The target, a bacterial Raf kinase inhibitor-like protein of the YbhB/YbcL family: MRLSPAKTLRITTAAFASHGAIPRRHAQEGENLSPELSWSGLPESTKQLALIVYDPDAPGTDPFVHWVAYGISPDATGLAEGETAPVEGLNSADAIGYAGPKPPPGHGPHHYFFWLFALDTALDLPSGLSREELGKAIDGHIIEQERLIGTFETPKG

The starting design, a 65-residue minibinder: MKLEEYVKTIAQYALDSAAAKGMEITEEQLEELYSKMLEWAKEGKTQIEVIEFGEELIIEWFKQQ

Predicted complex (target, then binder):
């Protein structure tokens, strides 16, 4: 059972099929552009959106955070390819904004989760938050959430 | 919603992540997952943290097989 009454939130992209390969254009080895994202079905009480893109398959002890995006208007229906979110936080490459996939060569496909949150309040948060800081700020405010999943693989050498 | 039901609801995100990678867990592992996630929630971890820690727990189990 989800925290909201009924799940209506959808997130899609034109860039790849659900669970499908993310084009190289969106990876660090390509143009490193965020993919186009579209969403619909926001709960009526939604006041703001946040988005976290992460790879739980990354080597090391923590997931690799590719994008921390927040302050998104409930009137928005998506983000265009390469569009800067209204407020952005730190990714795991120690930069603000989107960092595309760069999985180790030969390790097989990694999964990249585009995690969208509908929030019941409009938070006035500073830029540069870590995923952990954003997570604390939105905790208790999440009405509904949904994930879009893509894959990316760097072939052996 | 009771905390146990909350945990079972959000655990589905960690289970879906594992399933996308072909990682099937046993009933015993599922009960341990729920138990650990409940502990994290009681410690005051955020919903996002509890889900991510659950995902990592499953991944670690498969690394050790």
């Amino acid at each position: 059972m989800r925290l909201s009454p009924a799940k209506t939130l959808r997130i899609t992209t034109a860039a790849f099929a659900s669970h499908g390969a993310i084009p190289r254009r969106h990876a660090q080895e390509g143009e490193n552009l965020s993919p186009e994202l579209s969403w619909s079905g926001l709960p009526e009480s939604t006041k703001q959106l946040a988005l976290i893109v992460y790879d739980p398959d990354a080597p090391g002890t923590d997931p690799f955070v590719h994008w921390v995006a927040y302050g998104i208007s409930p009137d928005a229906t998506g983000l265009a390819e390469g569009e800067t979110a209204p407020v952005e936080g730190l990714n795991s490459a120690d930069a603000i904004g989107y960092a595309g996939p760069k999985p180790p060569p030969g390790h097989g496909p990694h999964h990249y989760f585009f995690w969208l949150f509908a929030l019941d309040t409009a938070l006035d948060l500073p830029s540069g938050l870590s995923r952990e800081e954003l997570g604390k700020a939105i905790d208790g405010h999440i009405i509904e959430q949904e994930r879009l999943i893509g894959t990316f693989e760097t072939p052996k050498g | 919603m009771k905390l146990e039901e909350y945990v079972k609801t959000i655990a589905q995100y960690a289970l879906d992540s594992a399933a996308a990678k072909g990682m099937e867990i046993t009933e015993e592992q599922l009960e341990e997952l729920y138990s650990k996630m409940l502990e994290w929630a009681k410690e005051g971890k955020t919903q996002i943290e509890v889900i991510e820690f659950g995902e990592e727990l499953i991944i670690e189990w498969f690394k050790q097989q």

The site lay across the target's strands, where Tyr54, Phe113, Trp115 and Phe117 offered an aromatic surface among polar residues such as Asp57, Arg131, Asp139, Gln145 and Arg147. The binder met it mainly with its first and third helices. Every structure and binding effect described here was predicted by computation, not measured. Each replacement was made in, and compared with, the best design so far, called the reference.

In the first trial, T46F was far inferior by the score to the starting design. The binder's Thr46, in the loop before helix 3, had rested against the target's Gly135, Lys136 and Asp139. With phenylalanine there, the binder could not be placed reliably. A loop lying so near the target may have had no room for a ring.

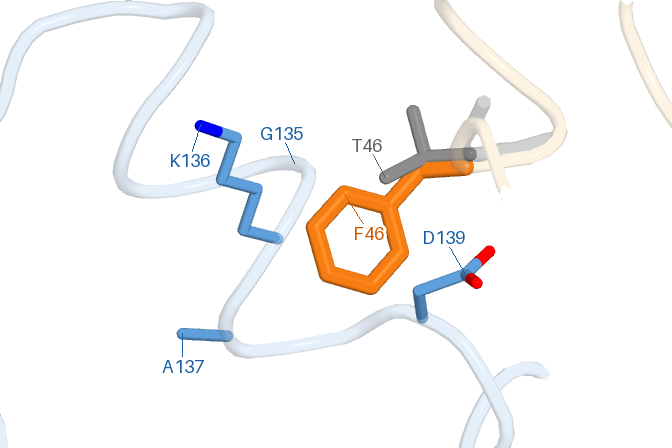
T46F overlaid on the earlier pose, with the old side chain gray, the new one orange, and target Gly135, Lys136, Ala137 and Asp139 blue. These views use one predicted model apiece and draw its polar contacts as dashes; the text counts only contacts that most of the models share.

I48Q, in helix 3, also proved far inferior. Ile48 had nestled against the target's Trp115, Phe117 and Ile138, and the variant gave no dependable complex. Glutamine would probably have buried an amide in this greasy patch without hydrogen bonds to repay the loss of water.

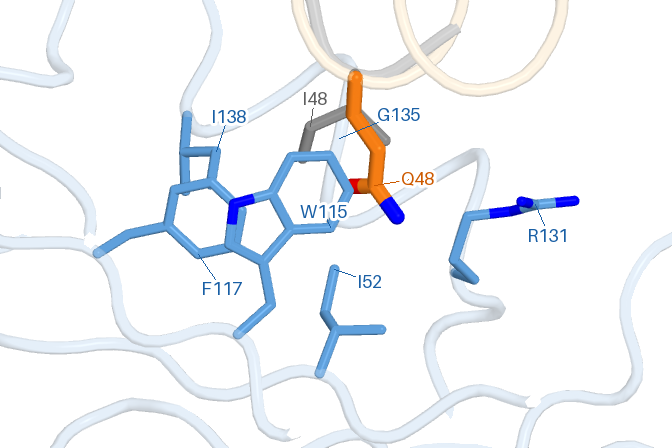
I48Q on the earlier pose, among target Ile52, Trp115, Phe117, Arg131, Gly135 and Ile138.

The replacement Y6F, in helix 1, was inferior by the score. Tyr6 had leaned on the target's Leu3, whereas the variant's position was uncertain. Phenylalanine keeps the ring and lacks only the hydroxyl, so that packing contact did not explain the loss.

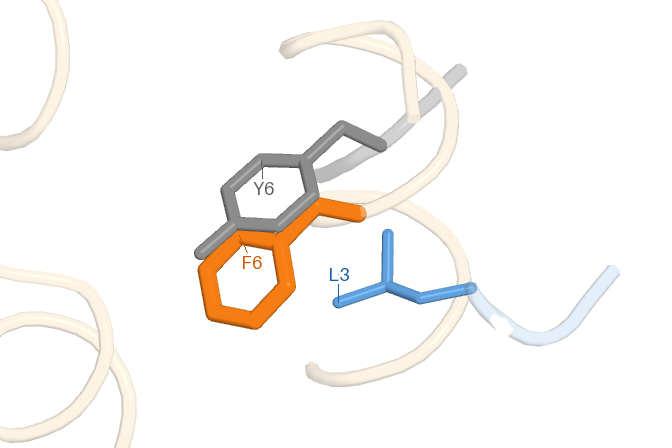
Y6F on the earlier pose, beside target Leu3.

Q47N shortened a side chain at the start of helix 3, and the result was far inferior. Gln47 had hydrogen-bonded to the target's Asp139 through its backbone and to the target's Gln145 through its side chain. No convincing arrangement emerged with asparagine, whose amide may have fallen short of Gln145.

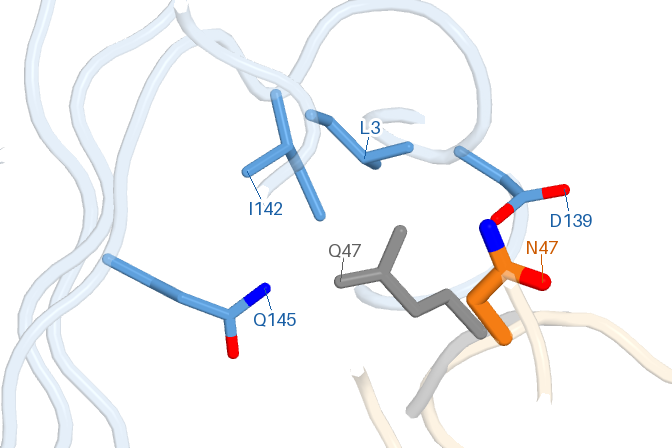
Q47N on the earlier pose, with target Leu3, Asp139, Ile142 and Gln145.

With D16E, in helix 1, the design was far superior by the score. Asp16 had only grazed the target's Arg147, but Glu16 formed a salt bridge with it. The extra methylene apparently brought the carboxylate within reach, which seemed to outweigh its nearness to the like-charged target Glu146. This variant became the reference.

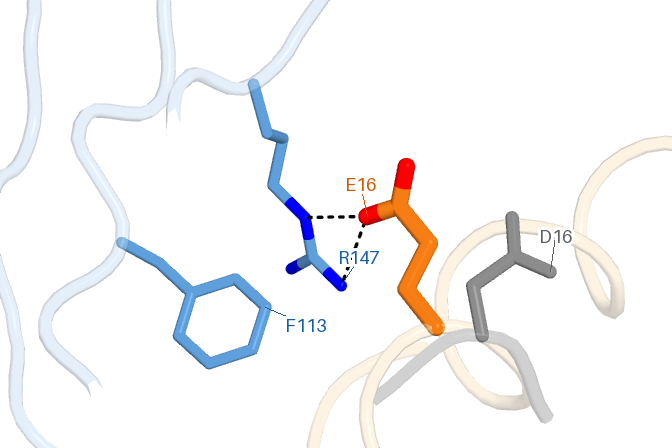
D16E with target Phe113 and Arg147.

Reversing a charge on helix 3 with E56R gave a superior design. The binder's Glu56 had sat close to another acid, the target's Asp62. Arginine instead donated hydrogen bonds to the backbone of the target loop at Pro56, Ala58 and Gly60. Both the relief of repulsion and the new bonds could have helped, and the trial did not separate them. The reference now carried Glu16 and Arg56.

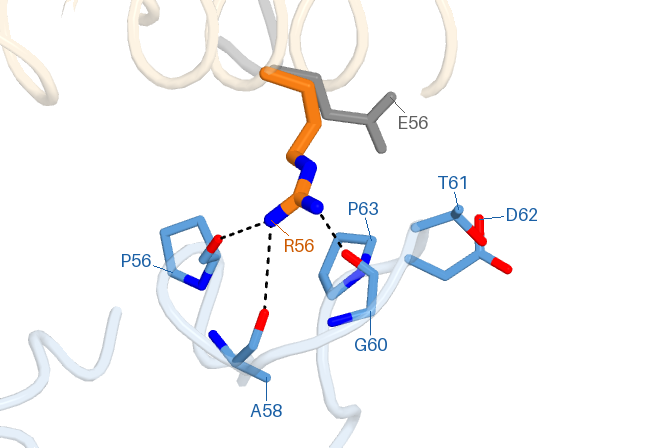
E56R beside target Pro56, Ala58, Gly60, Thr61, Asp62 and Pro63.

Y13E, in helix 1, came out far inferior to this reference. Tyr13 had lain against the target's Gln145 and Arg147, hydrogen-bonding to the backbone of the former while its own backbone bonded to the latter. The glutamate variant had no trustworthy placement. An acid near Arg147 might look attractive, but it seemingly could not stand in for the ring and hydroxyl.

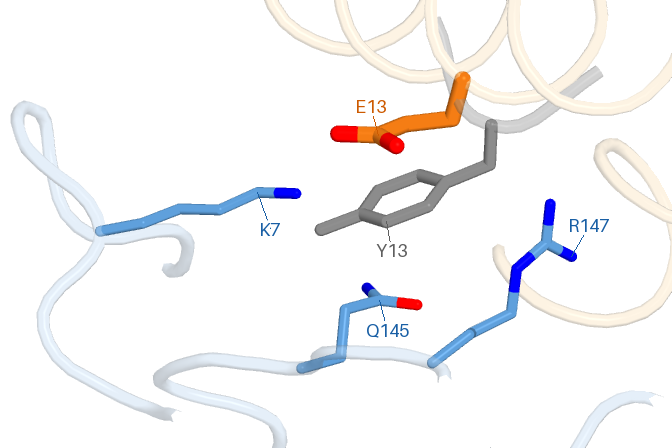
Y13E on the earlier pose, with target Lys7, Gln145 and Arg147.

T9E, a turn earlier on the same helix, was about level by the score. Thr9 had just brushed the target's Met1, and Glu9 found no lasting partner, so there was probably little to lose or gain. The reference kept threonine.

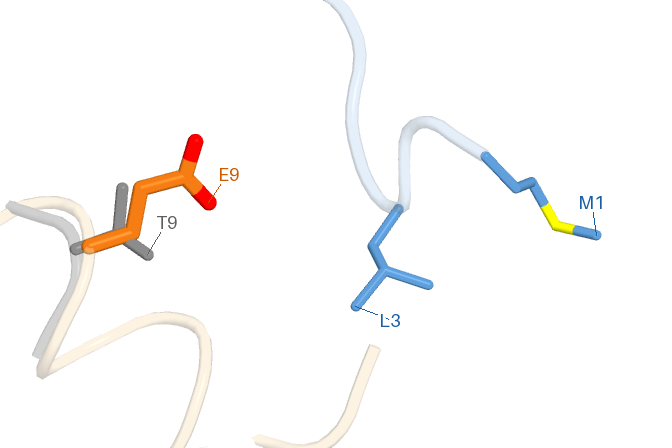
T9E near target Met1 and Leu3.

The score placed E52D, in helix 3, as far inferior. Glu52 had packed against the target's Trp115 and Arg131 and formed a salt bridge with that arginine. Aspartate kept the bridge but traded the packing for contact with the target's Pro63. Charge alone was therefore not enough, and the length of the glutamate appeared to matter as well.

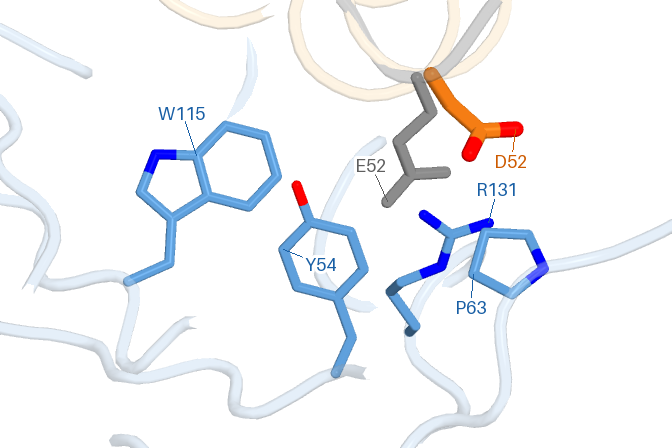
E52D among target Tyr54, Pro63, Trp115 and Arg131.

One turn along, E55M was likewise far inferior. Glu55 had both touched and hydrogen-bonded to the target's Tyr54, while pairing with the charge of the target's Arg147. The methionine variant could not be positioned with confidence. Methionine offers comparable length but no carboxylate, which suggested that the polar interactions were what counted here.

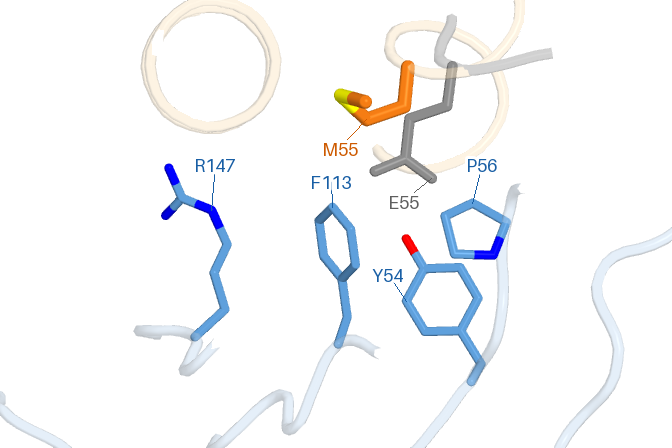
E55M with target Tyr54, Pro56, Phe113 and Arg147.

Y13W put a larger aromatic on helix 1 and was far inferior by the score. The modelled complex was too uncertain to show what replaced tyrosine's contacts with the target's Gln145 and Arg147. Presumably the indole was too bulky, or could not place a donor where the hydroxyl had met the target backbone.

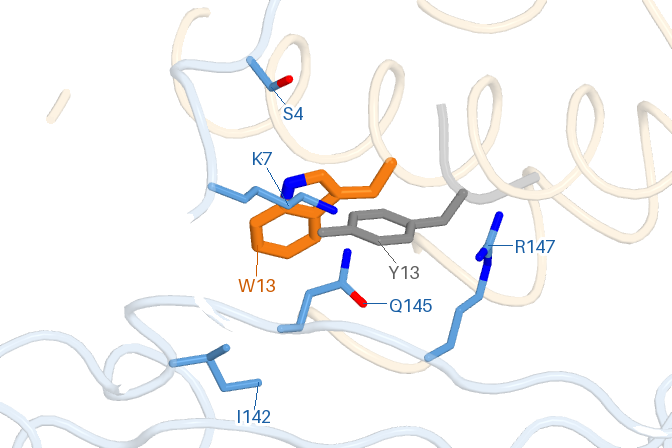
Y13W with target Ser4, Lys7, Ile142, Gln145 and Arg147.

Y13N, at the same position, was far inferior too, again without a reliable complex. Asparagine can form hydrogen bonds but lacks tyrosine's reach and flat face. Taken with glutamate and tryptophan, it implied that the surface at the target's Gln145 and Arg147 favored a ring of the right size with a polar tip.

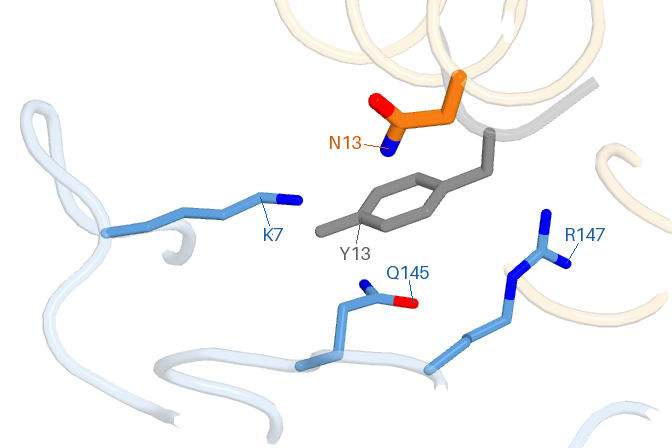
Y13N on the earlier pose, with target Lys7, Gln145 and Arg147.

K2E, in the binder's N-terminal loop, left the score essentially unchanged. Neither lysine nor glutamate kept up any contact with the target, which would explain why even a charge reversal made so little difference. It was not carried forward.

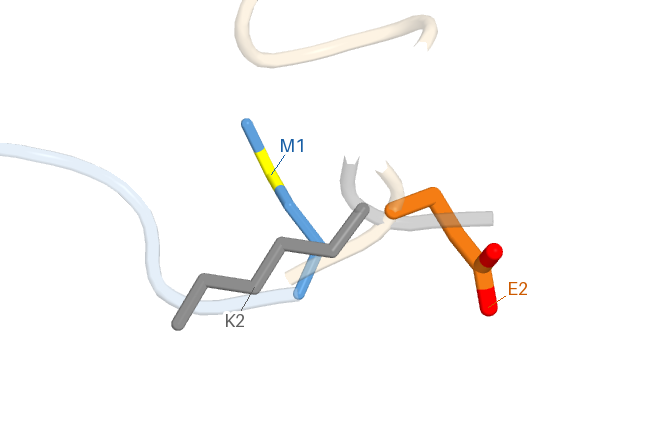
K2E and target Met1.

The Q47S variant was far inferior to the reference. Ser47 preserved the backbone hydrogen bond to the target's Asp139 and added a side-chain bond to the same residue, but glutamine's link to the target's Gln145 was gone. As with asparagine, the likely problem was reach, and a bond to another partner did not compensate.

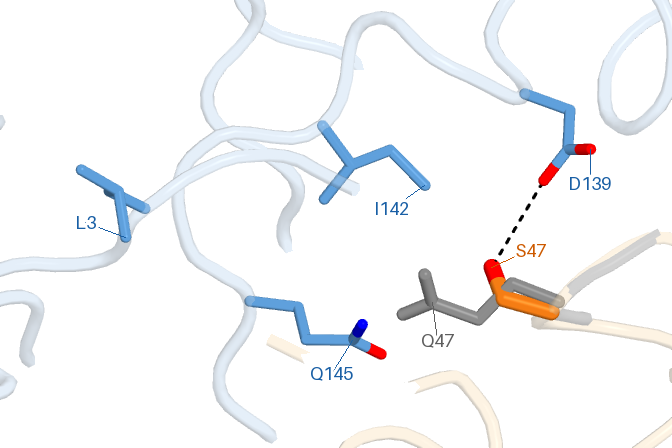
Q47S with target Leu3, Asp139, Ile142 and Gln145.

Back on helix 1, E16V was far inferior by the score. Valine gave up the salt bridge to the target's Arg147 and made no persistent contact of its own. Elsewhere, the binder's Tyr13 lost its hydrogen bond to the backbone of target Gln145, and the binder's Ala20 lost its backbone bond to target His111, although Arg56 gained packing against target Pro63. The bridge may thus have helped to seat the whole helix.

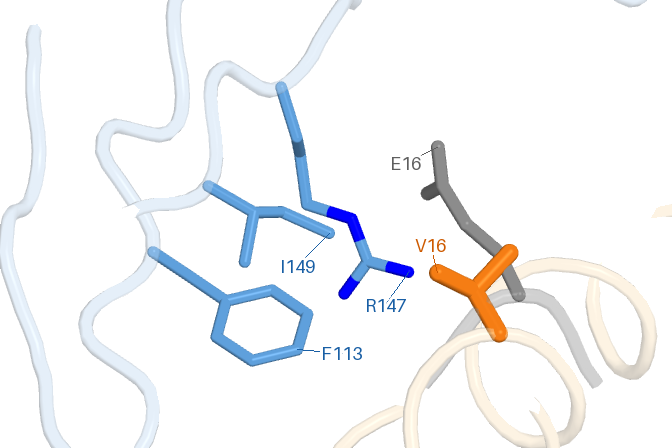
E16V with target Phe113, Arg147 and Ile149.

E16N also yielded a far inferior design. Although polar, Asn16 held no stable contact with the target in place of the bridge to Arg147. Since aspartate, valine and asparagine all trailed glutamate by a wide margin, the position appeared to need both negative charge and length.

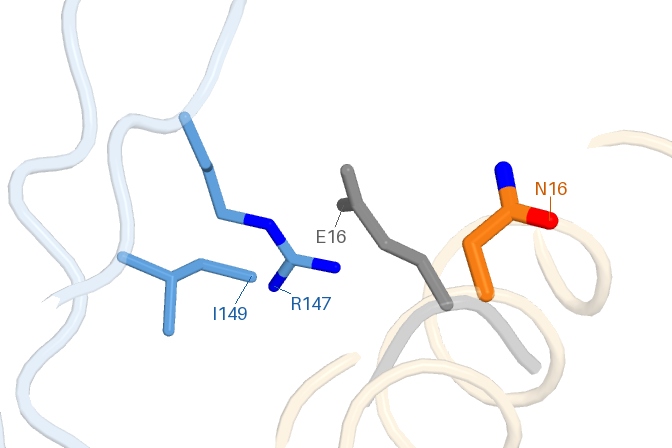
E16N with target Arg147 and Ile149.

At the neighboring position, S17L was superior by the score. In the reference, Ser17 had touched the target's Phe113 and hydrogen-bonded to its Arg147. Leucine surrendered that bond but packed against the target's Pro56 as well as Phe113. Covering more of this nonpolar surface was probably worth more than the hydroxyl, and the replacement was kept.

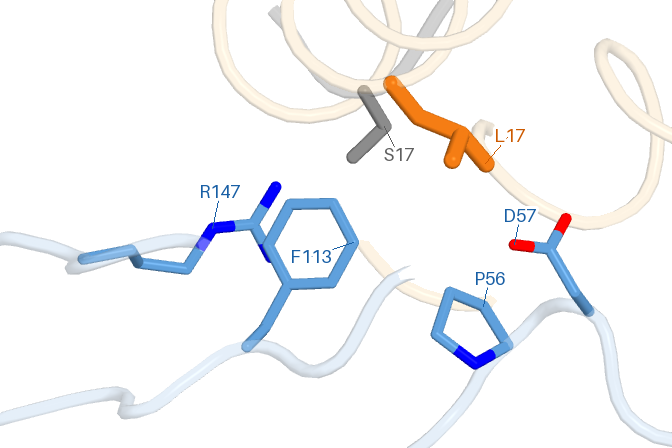
S17L with target Pro56, Asp57, Phe113 and Arg147.

The best design of the series combined D16E, S17L and E56R. It was far superior to the start by the score, and its interface was predicted with confidence.

Its sequence: MKLEEYVKTIAQYALELAAAKGMEITEEQLEELYSKMLEWAKEGKTQIEVIEFGERLIIEWFKQQ

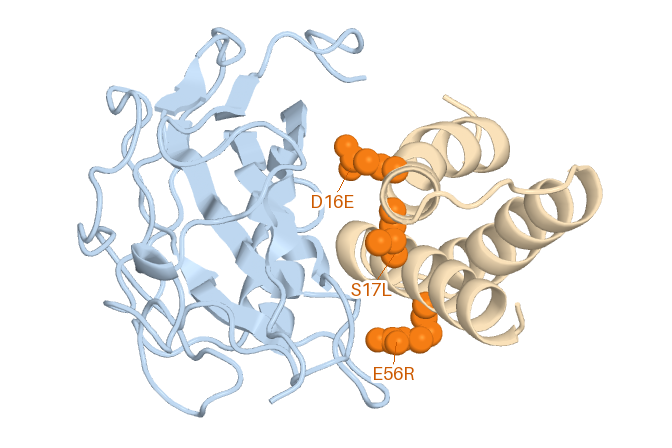
The whole final complex, with the target pale blue, the binder pale orange, and the side chains from D16E, S17L and E56R as orange spheres.

On the binder's helix 1, the predictions favored tyrosine at 13 against the target's Gln145 and Arg147, and in the final model it also hydrogen-bonded to target Lys7. They favored glutamate at 16, long enough to pair with target Arg147 and lie against Ile149, and leucine at 17 over target Pro56 and Phe113. Tyrosine was preferred to phenylalanine at 6, for no evident reason.

Around helix 3, they favored a compact threonine at 46, glutamine at 47 to reach target Gln145, and hydrophobic isoleucine at 48 on target Trp115, Phe117 and Ile138. Glutamates at 52 and 55 answered the target's Arg131 and Arg147 respectively, and both lay against its Tyr54 in the final model. Arginine was preferred to an acid at 56, although its backbone partner had shifted to target Thr61 by the end, so no particular bond there should be relied on. The binder's Ala20, Lys21 and Ile51 contacted the target's His111, Asp57 and Trp115 respectively but were never varied, while glutamate at the peripheral positions 2 and 9 made little difference.

For predicted binding, the things to avoid were a bulky ring at 46, a polar group at 48, exchanging the tyrosine at 13, removing the charge at 16 or 55, and shortening the side chain at 16, 47 or 52, where even a single methylene made a large difference.